The target is a phage tail protein from Alphaproteobacteria.

Target sequence: MAQTRTLINRTGHPLAVTLVIRKGDHPTLTSGSVAVTLAAGADPQSGQDRSRQDVAYGDAVDTHLARIETQLMRDGAVLGAWTIEVVRDSGLDRALDTLAVIEFLFDGRAVVVSCVPPERQQFAFAAANPEPT

Starting binder sequence: VDYSEDYGLSPEGYKLFVFIRVLLLRKFFSMSKKENEKFYNSDEEVNKLVKKVNKKIKKRFNGKLSISDDDLKKFIKSLLLFFIEV

Predicted starting complex, target first:
């Protein structure tokens, strides 16, 4: 069965994402890719939020990703490109197998992927975010 | 674009959240499930990580943003528990 994930762009920039599909359970071979461009935020004119998009990938055999390729853009130019390897059986591989959401963050130096539900992280930081003294 | 409201955080809290999350996920994404479980169950290793991350926070934000060791430990353990459960 193909996998469906909601990709969420929280980098602050338009983001081109390519999901590269692992061939079966093979450690290095790939079987295809799916590409999507995520807007930086919601479009207030249309009410559409193209920074969040559902993407389907794979099939009944090829159910995992081998890597996630990203290009961060500004005014049509690439600001940077980062590839996130999905090592077989790594924490990332297991998270991507389980969760319906893939969130992209930008820390000023690289694009990173989060598969942890935002609600869990929100609660931790809401409790932990006092004003500095 | 300011995402702090999506997380229920101030702009400064969001900057701290992103910094901490990036550091921790880079570490934990590279671990096997067995490695994550071993780390979660090692109070010594978790406490070492708390100290390392707080040192990096202090350096990154020139001491202007902070989180207590206890709260950071809770965040680290919550994130590790997720990786154990998957």
């Amino acid at each position: 069965m193909a996998q469906t994930r909601t990709l969420i762009n929280r980098t602050g920039h338009p983001l081109a994402v390519t999901l590269v599909i692992r061939k079966g359970d093979h450690p290095t071979l790939t079987s295809g890719s799916v590409a999507v461009t995520l807007a930086a935020g919601a479009d207030p004119q249309s009410g559409q939020d193209r920074s969040r998009q559902d993407v389907a990938y794979g099939d009944a055999v090829d159910t995992h990703l081998a890597r996630i390729e990203t290009q961060l853009m500004r005014d049509g130019a690439v600001l940077g490109a980062w590839t996130i390897e999905v090592v077989r059986d790594s924490g990332l591989d297991r998270a991507l197998d389980t969760l319906a959401v893939i969130e992209f963050l930008f820390d000023g130096r690289a694009v990173v992927v989060s598969c942890v539900p935002p609600e869990r992280q929100q609660f931790a930081f809401a409790a932990a975010n006092p004003e500095p003294t | 674009v300011d995402y702090s409201e999506d997380y229920g955080l101030s702009p400064e809290g969001y900057k701290l959240f992103v910094f901490i999350r990036v550091l921790l996920l880079r570490k934990f994404f590279s671990m096997s499930k067995k490695e994550n479980e071993k780390f979660y169950n090692s109070d010594e290793e978790v406490n070492k990580l708390v100290k390392k991350v707080n040192k990096k926070i202090k350096k990154r934000f020139n001491g202007k943003l902070s989180i207590s060791d206890d709260d950071l430990k809770k965040f680290i353990k919550s994130l590790l528990l997720f990786f154990i459960e998957v």

All structures and outcomes described here come from computational predictions of the binding interface, not from measurements.

## Trial 1: K33V

Lys33, in the binder's second helix, rests against the target's Arg94. What does K33V do to complex formation?

Complex formation is predicted to be disfavoured. The binder can no longer be placed reliably, so its contacts are unknown, but valine may be too short to reach Arg94. The starting design remains the parent sequence, the best so far and the basis for the next trial.

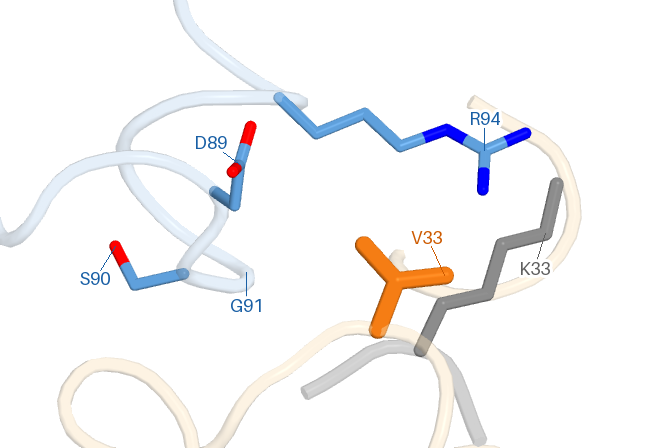
K33V near the target's Asp89, Ser90, Gly91 and Arg94, with the old side chain gray, the new one orange and target residues blue. Each close-up shows one of several predicted models, with close polar atoms joined by dashes; some don't hold up in repeat predictions, and the text doesn't count them.

## Trial 2: Y3H

Tyr3, in the binder's opening loop, touches the target's Arg10 and hydrogen-bonds to its backbone at Asn9 and Ala40. Does Y3H hurt binding?

No, predicted binding is essentially unchanged. Histidine loses the Asn9 bond but keeps the Arg10 and Ala40 contacts, so a smaller polar ring seems adequate in this setting. The parent sequence keeps tyrosine.

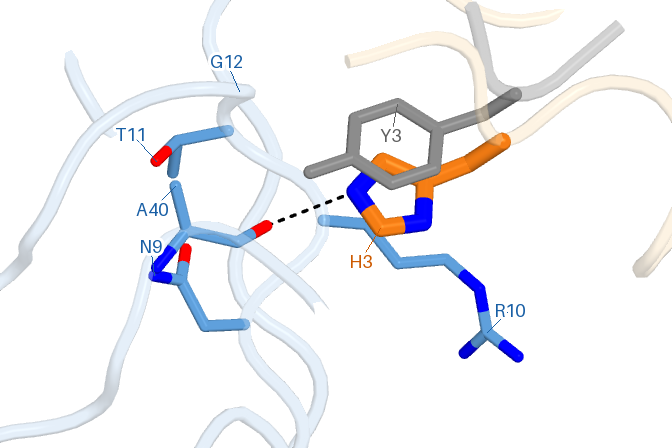
Y3H beside the target's Asn9, Arg10 and Ala40.

## Trial 3: N36Q+F82S

The binder's Asn36, in helix 2, grazes the target's Arg94, while Phe82, in helix 4, nestles among the target's Ala95, Leu99, Val116 and Pro117. Is N36Q+F82S likely to hurt the interaction?

Yes, it is predicted to, and the pair is dropped. No trustworthy bound arrangement emerges. Removing a ring from a hydrophobic patch is a plausible cause, though neither mutation is tested alone.

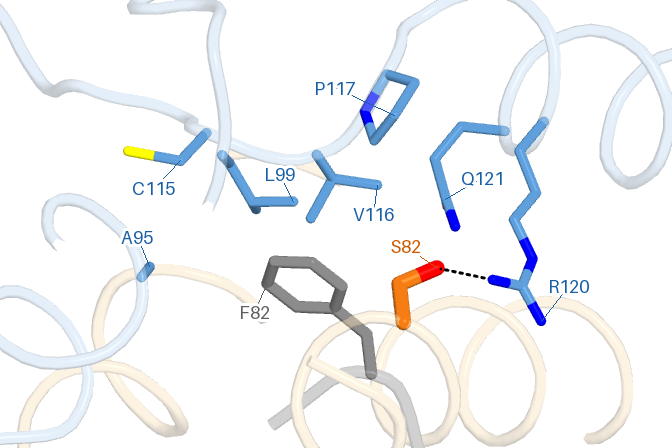
F82S among the target's Ala95, Leu99, Val116 and Pro117.

## Trial 4: K33R

The binder's Lys33 lies against the target's Arg94. Is binding preserved with K33R?

It is predicted to be preserved and improved, and K33R joins the parent sequence. Arg33 still lies against Arg94 despite their like charges, perhaps because flat guanidinium groups can stack. The binder's Lys74 and Phe83 also gain contacts with the target's Phe123 and Val116, respectively.

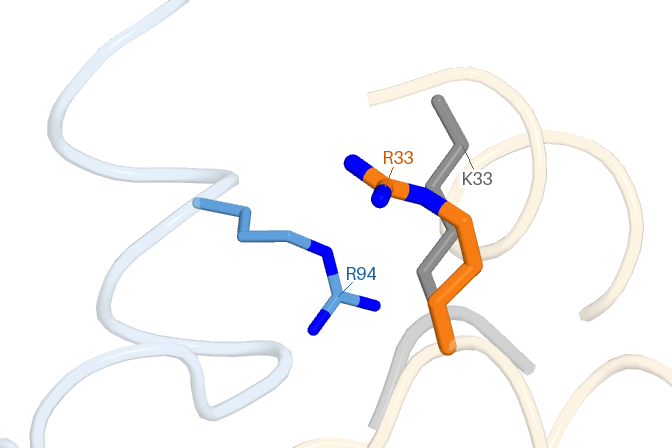
K33R beside the target's Arg94.

## Trial 5: L16F

Leu16, in the binder's first helix, leans on the target's Phe125. How does L16F affect complex formation?

It is predicted to leave complex formation about the same, so leucine stays. Phe16 only brushes the target's Ala128, and the binder's Ile67 also leaves Phe125. The extra bulk appears to bring no net benefit.

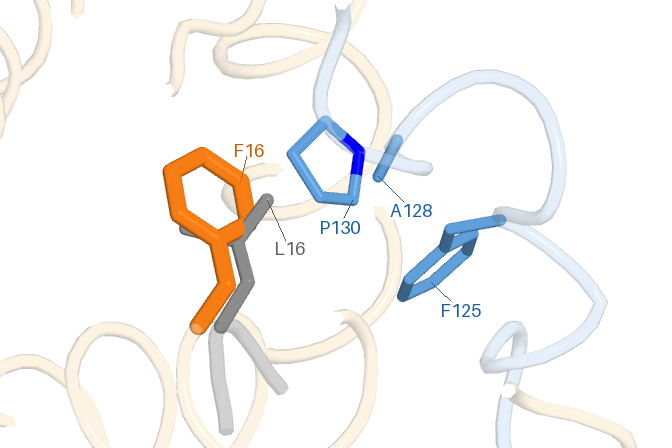
L16F near the target's Phe125, Ala128 and Pro130.

## Trial 6: V86M

Val86, at the binder's C-terminus, touches the target's Arg94 and Thr98. Does V86M hurt binding?

Yes, predicted binding suffers, and valine is retained. The modelled placement is too uncertain to show new contacts. A longer, more flexible side chain may fit poorly against this target helix.

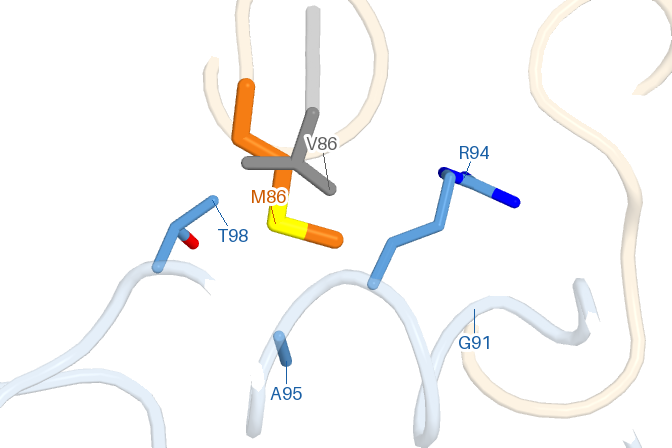
V86M beside the target's Arg94, Ala95 and Thr98.

## Trial 7: L9M+F75Y

The binder's Leu9, in the opening loop, and Phe75, in helix 4, both touch the target's Phe125, and Phe75 also meets the target's Gln121. Is L9M+F75Y likely to weaken the interaction?

No, it is expected to help, and both mutations enter the parent sequence. Met9 stays on Phe125, while Tyr75 keeps the old contacts and adds the target's Arg120 and Ala124. That broader coverage of the target helix may explain the gain, but the credit cannot be divided between the mutations.

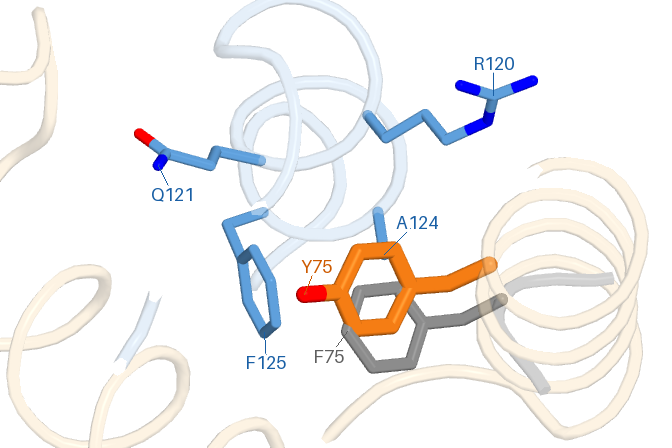
F75Y against the target's Arg120, Gln121, Ala124 and Phe125.

## Trial 8: Y14A

Tyr14, in the binder's first helix, only skims the target's Arg10 and Leu105. Does the Y14A variant preserve binding?

No, predicted binding is reduced, so tyrosine stays. Ala14 makes no lasting contact, and the binder's Tyr3 shifts, losing its hydrogen bonds to the target backbone at Gly12 and Ala40. The Tyr14 ring may help position the opening loop.

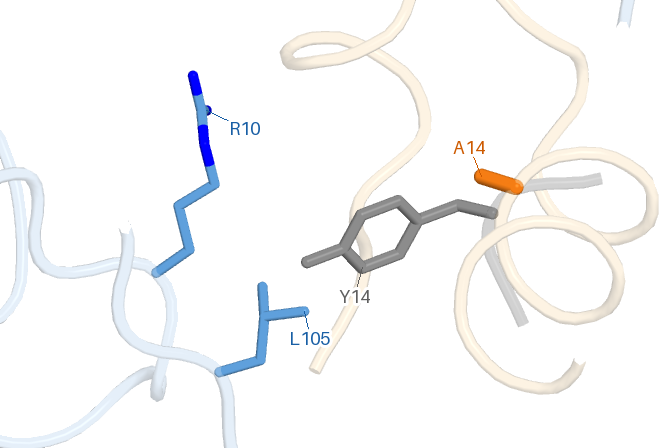
Y14A near the target's Arg10 and Leu105.

## Trial 9: Y7T

The binder's loop residue Tyr7 hydrogen-bonds to the target's Glu103 and presses against both Glu103 and Gln121. What happens to complex formation with Y7T?

It is predicted to be strongly disfavoured, and the mutation is discarded. Thr7 has no stable hold on the target, and the binder's Val1 and Tyr3 lose interactions with the target's Gly12. Threonine has a hydroxyl too, but probably lacks the reach to deliver it to Glu103.

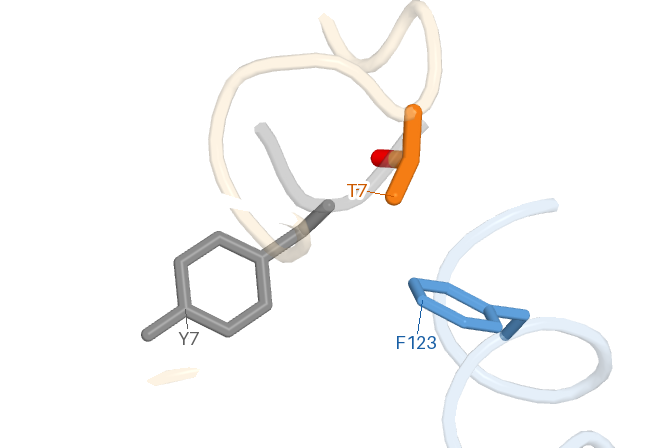
Y7T with the target's Phe123, the old binder superimposed on the new pose.

## Trial 10: V22A

Val22, in the binder's first helix, sits against the target's Asp107 and Val112. Does V22A hurt binding?

No, computed binding hardly changes, and the parent sequence keeps valine. Ala22 touches the same residues, suggesting that a small side chain is enough here.

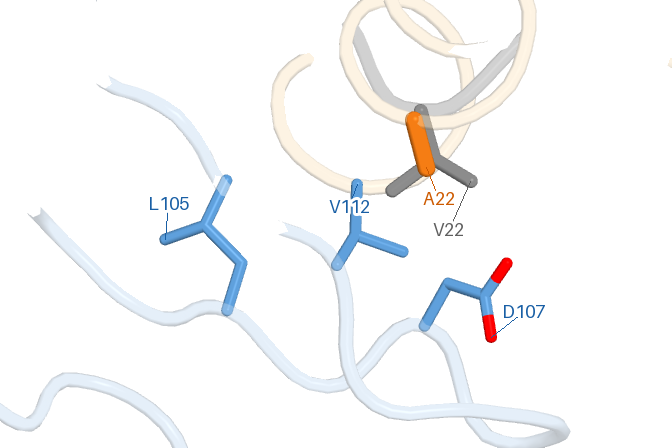
V22A beside the target's Leu105, Asp107 and Val112.

## Trial 11: Y3H+E12D

The binder's Tyr3 now touches the target's Arg10 and Gly12 and hydrogen-bonds to its backbone at Gly12 and Ala40. Glu12, in the binder's first helix, meets the target's Pro130. Is Y3H+E12D likely to harm the interaction?

Yes, the predicted loss is large, and neither mutation is kept. His3 retains only Arg10, while Asp12 merely grazes the target's Asn129. Y3H was tolerated earlier, but in a different parent sequence, so either mutation or both could be responsible.

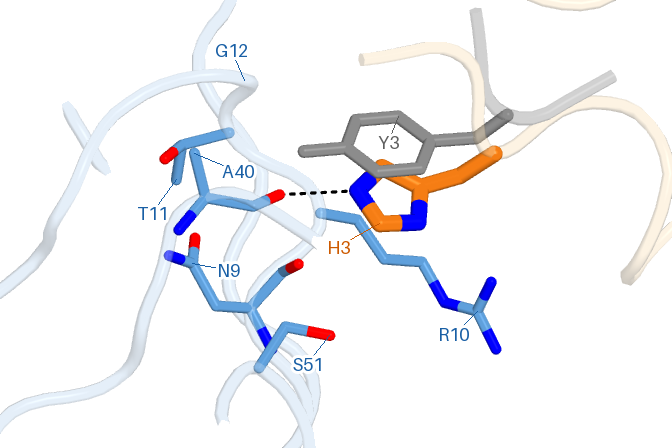
Y3H near the target's Arg10, Gly12 and Ala40.

## Trial 12: R33N

The binder's Arg33 lies alongside the target's Arg94, with their positive charges close together. Is binding preserved with R33N?

No, modelled binding is reduced, so arginine stays. Asn33 scarcely reaches Arg94. Together with the valine result, this suggests that length matters more here than avoiding like charges.

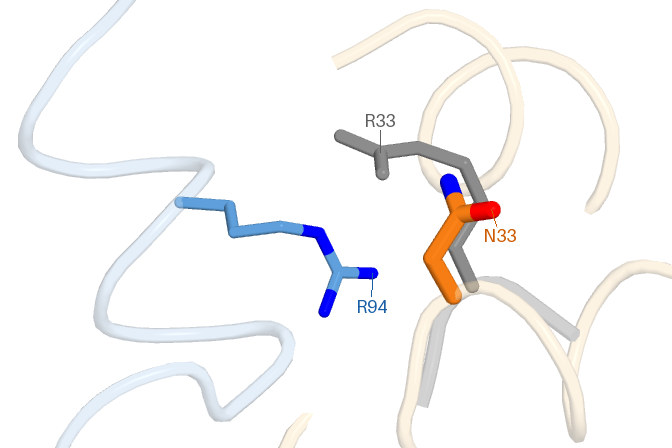
R33N beside the target's Arg94.

## Trial 13: F29N

Phe29, in the binder's first helix, touches the target's Leu92 and Cys115 and forms backbone-to-backbone hydrogen bonds with the target's Gly91 and Leu92. How does F29N affect complex formation?

Complex formation is predicted to be strongly favoured, and F29N enters the parent sequence. Asn29 keeps those bonds and the Leu92 contact. Its backbone now also bonds to the target's Ser90, and its side chain to the backbone of the target's Val113. A compact amide probably suits this accessible backbone better than a bulky ring does.

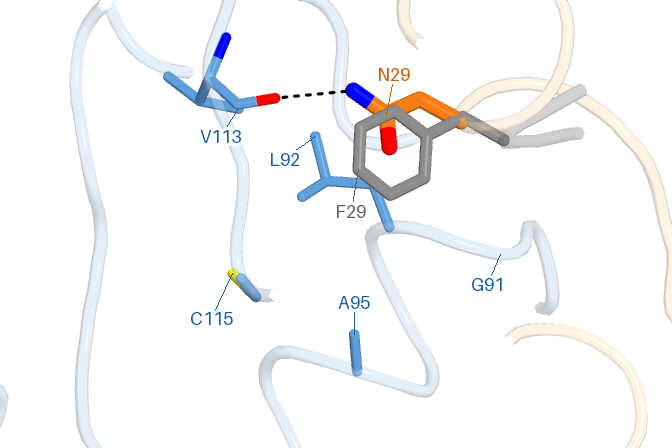
F29N among the target's Gly91, Leu92, Val113 and Cys115.

## Trial 14: R21T

Arg21, in the binder's first helix, forms a salt bridge with the target's Glu103, touches its Leu105 and hydrogen-bonds to its Ser114 and Gln121. Does R21T hurt binding?

No, it is predicted to help, and it is carried forward. Thr21 keeps only Leu105, while the binder's Asp6 and Tyr7 gain contacts with the target's Arg10. The local contacts do not explain the gain. Possibly, accommodating a large charged side chain costs more than its bonds repay.

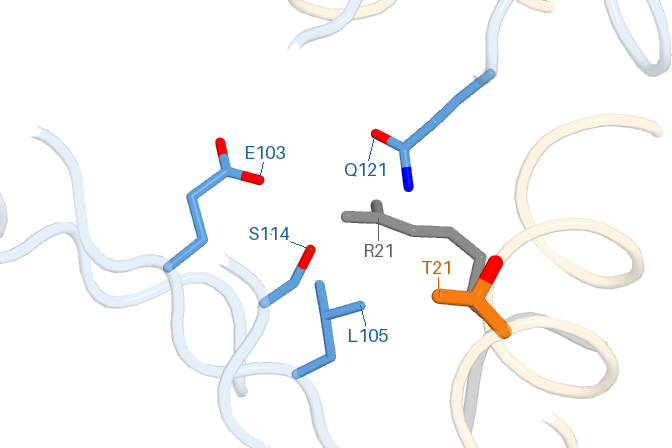
R21T near the target's Glu103, Leu105, Ser114 and Gln121.

## Trial 15: F83H

Phe83, in the binder's fourth helix, covers the target's Gly91, and its backbone hydrogen-bonds to the target's Arg94. Is F83H likely to hurt the interaction?

No, the predicted interaction stays about the same, and phenylalanine remains. His83 reproduces both contacts, so either flat ring seems to serve.

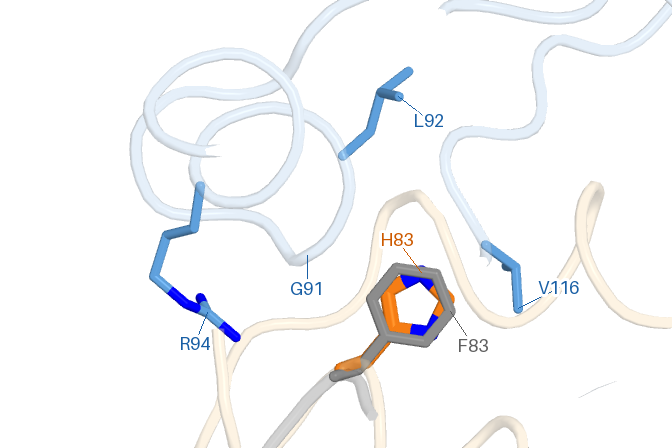
F83H beside the target's Gly91 and Arg94.

## Trial 16: N29A

The binder's Asn29 touches the target's Leu92, and its amide bonds to the target backbone at Val113. Does N29A preserve binding?

No, predicted binding falls, and asparagine stays. Ala29 keeps the backbone's bonds to the target's Ser90, Gly91 and Leu92, but loses the Leu92 packing and the Val113 bond. This suggests that the asparagine side chain contributes something beyond being small.

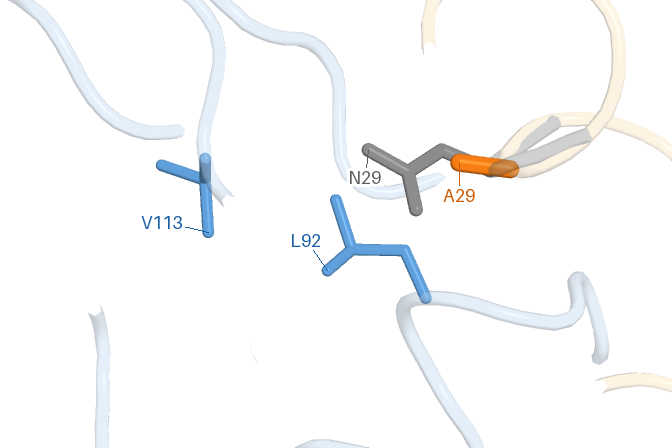
N29A near the target's Leu92 and Val113.

## Trial 17: N29Y

The binder's Asn29 again starts out engaging the target's Ser90, Gly91, Leu92 and Val113. What does N29Y do to complex formation?

Complex formation is predicted to be strongly disfavoured, leaving the parent sequence unchanged. Tyr29 touches Leu92 and Val113 and hydrogen-bonds to the target backbone at Val113 and Cys115. However, the Ser90 bond disappears, as does the bond from the binder's Tyr75 to the target's Gln121. Bonding to Val113 is apparently not enough, and the ring's bulk may disturb how the binder sits.

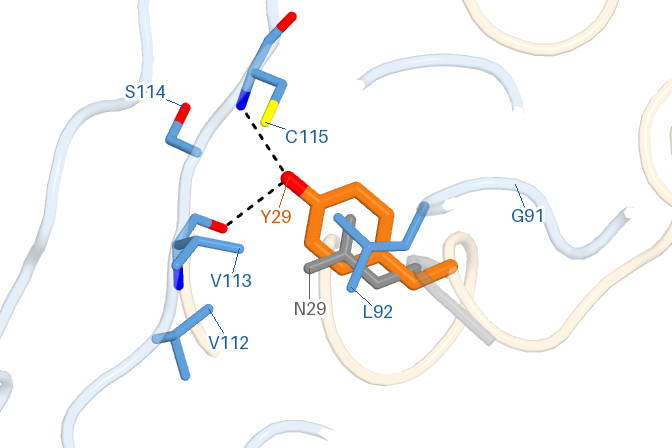
N29Y among the target's Gly91, Leu92, Val113 and Cys115.

## Trial 18: L16Y

The binder's Leu16 rests on the target's Phe125. Does L16Y hurt binding?

Yes, it weakens predicted binding, so leucine stays. Tyr16 touches the target's Phe125 and Ala128, but the binder's Tyr3 loses its hold on the target's Gly12. Since phenylalanine was tolerated earlier, the hydroxyl may be at fault, though the local contacts do not show why.

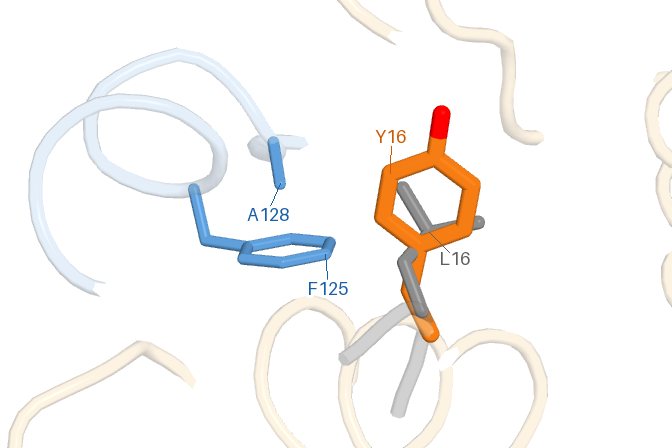
L16Y beside the target's Phe125 and Ala128.

## Trial 19: K74M

Lys74, in the binder's fourth helix, lies against the target's Phe123. Is K74M likely to hurt the interaction?

No, it is expected to stay much the same, and lysine is retained. Met74 also touches Phe123, suggesting that this contact relies on the chain's nonpolar length more than on charge.

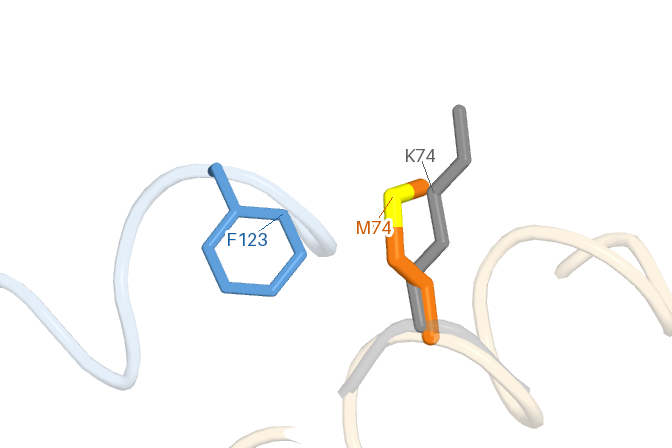
K74M against the target's Phe123.

## Which design comes out best?

The best design carries L9M+R21T+F29N+K33R+F75Y. It is predicted to bind far better than the starting design, with a confidently modelled interface.

Final binder sequence: VDYSEDYGMSPEGYKLFVFITVLLLRKFNSMSRKENEKFYNSDEEVNKLVKKVNKKIKKRFNGKLSISDDDLKKYIKSLLLFFIEV

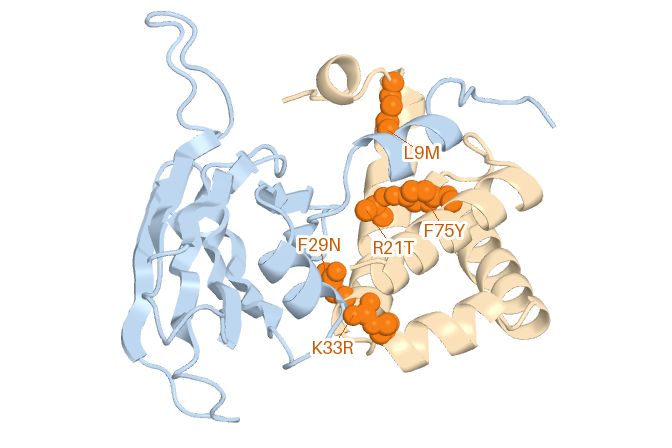
The final complex, with the target pale blue, the binder pale orange and the side chains that differ from the start as orange spheres.

## What does this target want from a binder?

The predictions favour nonpolar cover for the target's Phe125, supplied by the binder's Met9, Leu16, Phe17, Ile20, Ile67 and Tyr75, with Met9 and Tyr75 tested only as a pair. They also favour keeping the binder's Phe82 against the target's Ala95, Leu99, Val116 and Pro117, though that evidence too comes from paired mutations.

Along the binder, they favour a compact amide at position 29 to bond to the target backbone, threonine over arginine at 21 beside the target's Leu105, and a long arginine at 33 against the target's Arg94. Tyrosine is preferred at 7, where it reaches the target's Glu103, and looks worth keeping at 3 and 14. Binder positions 22, 74 and 83 tolerate the replacements tried, each of which preserves the existing contacts.

The predictions argue against bulky rings or alanine at binder position 29, short side chains at 7, 14 and 33, tyrosine at 16 and methionine at 86.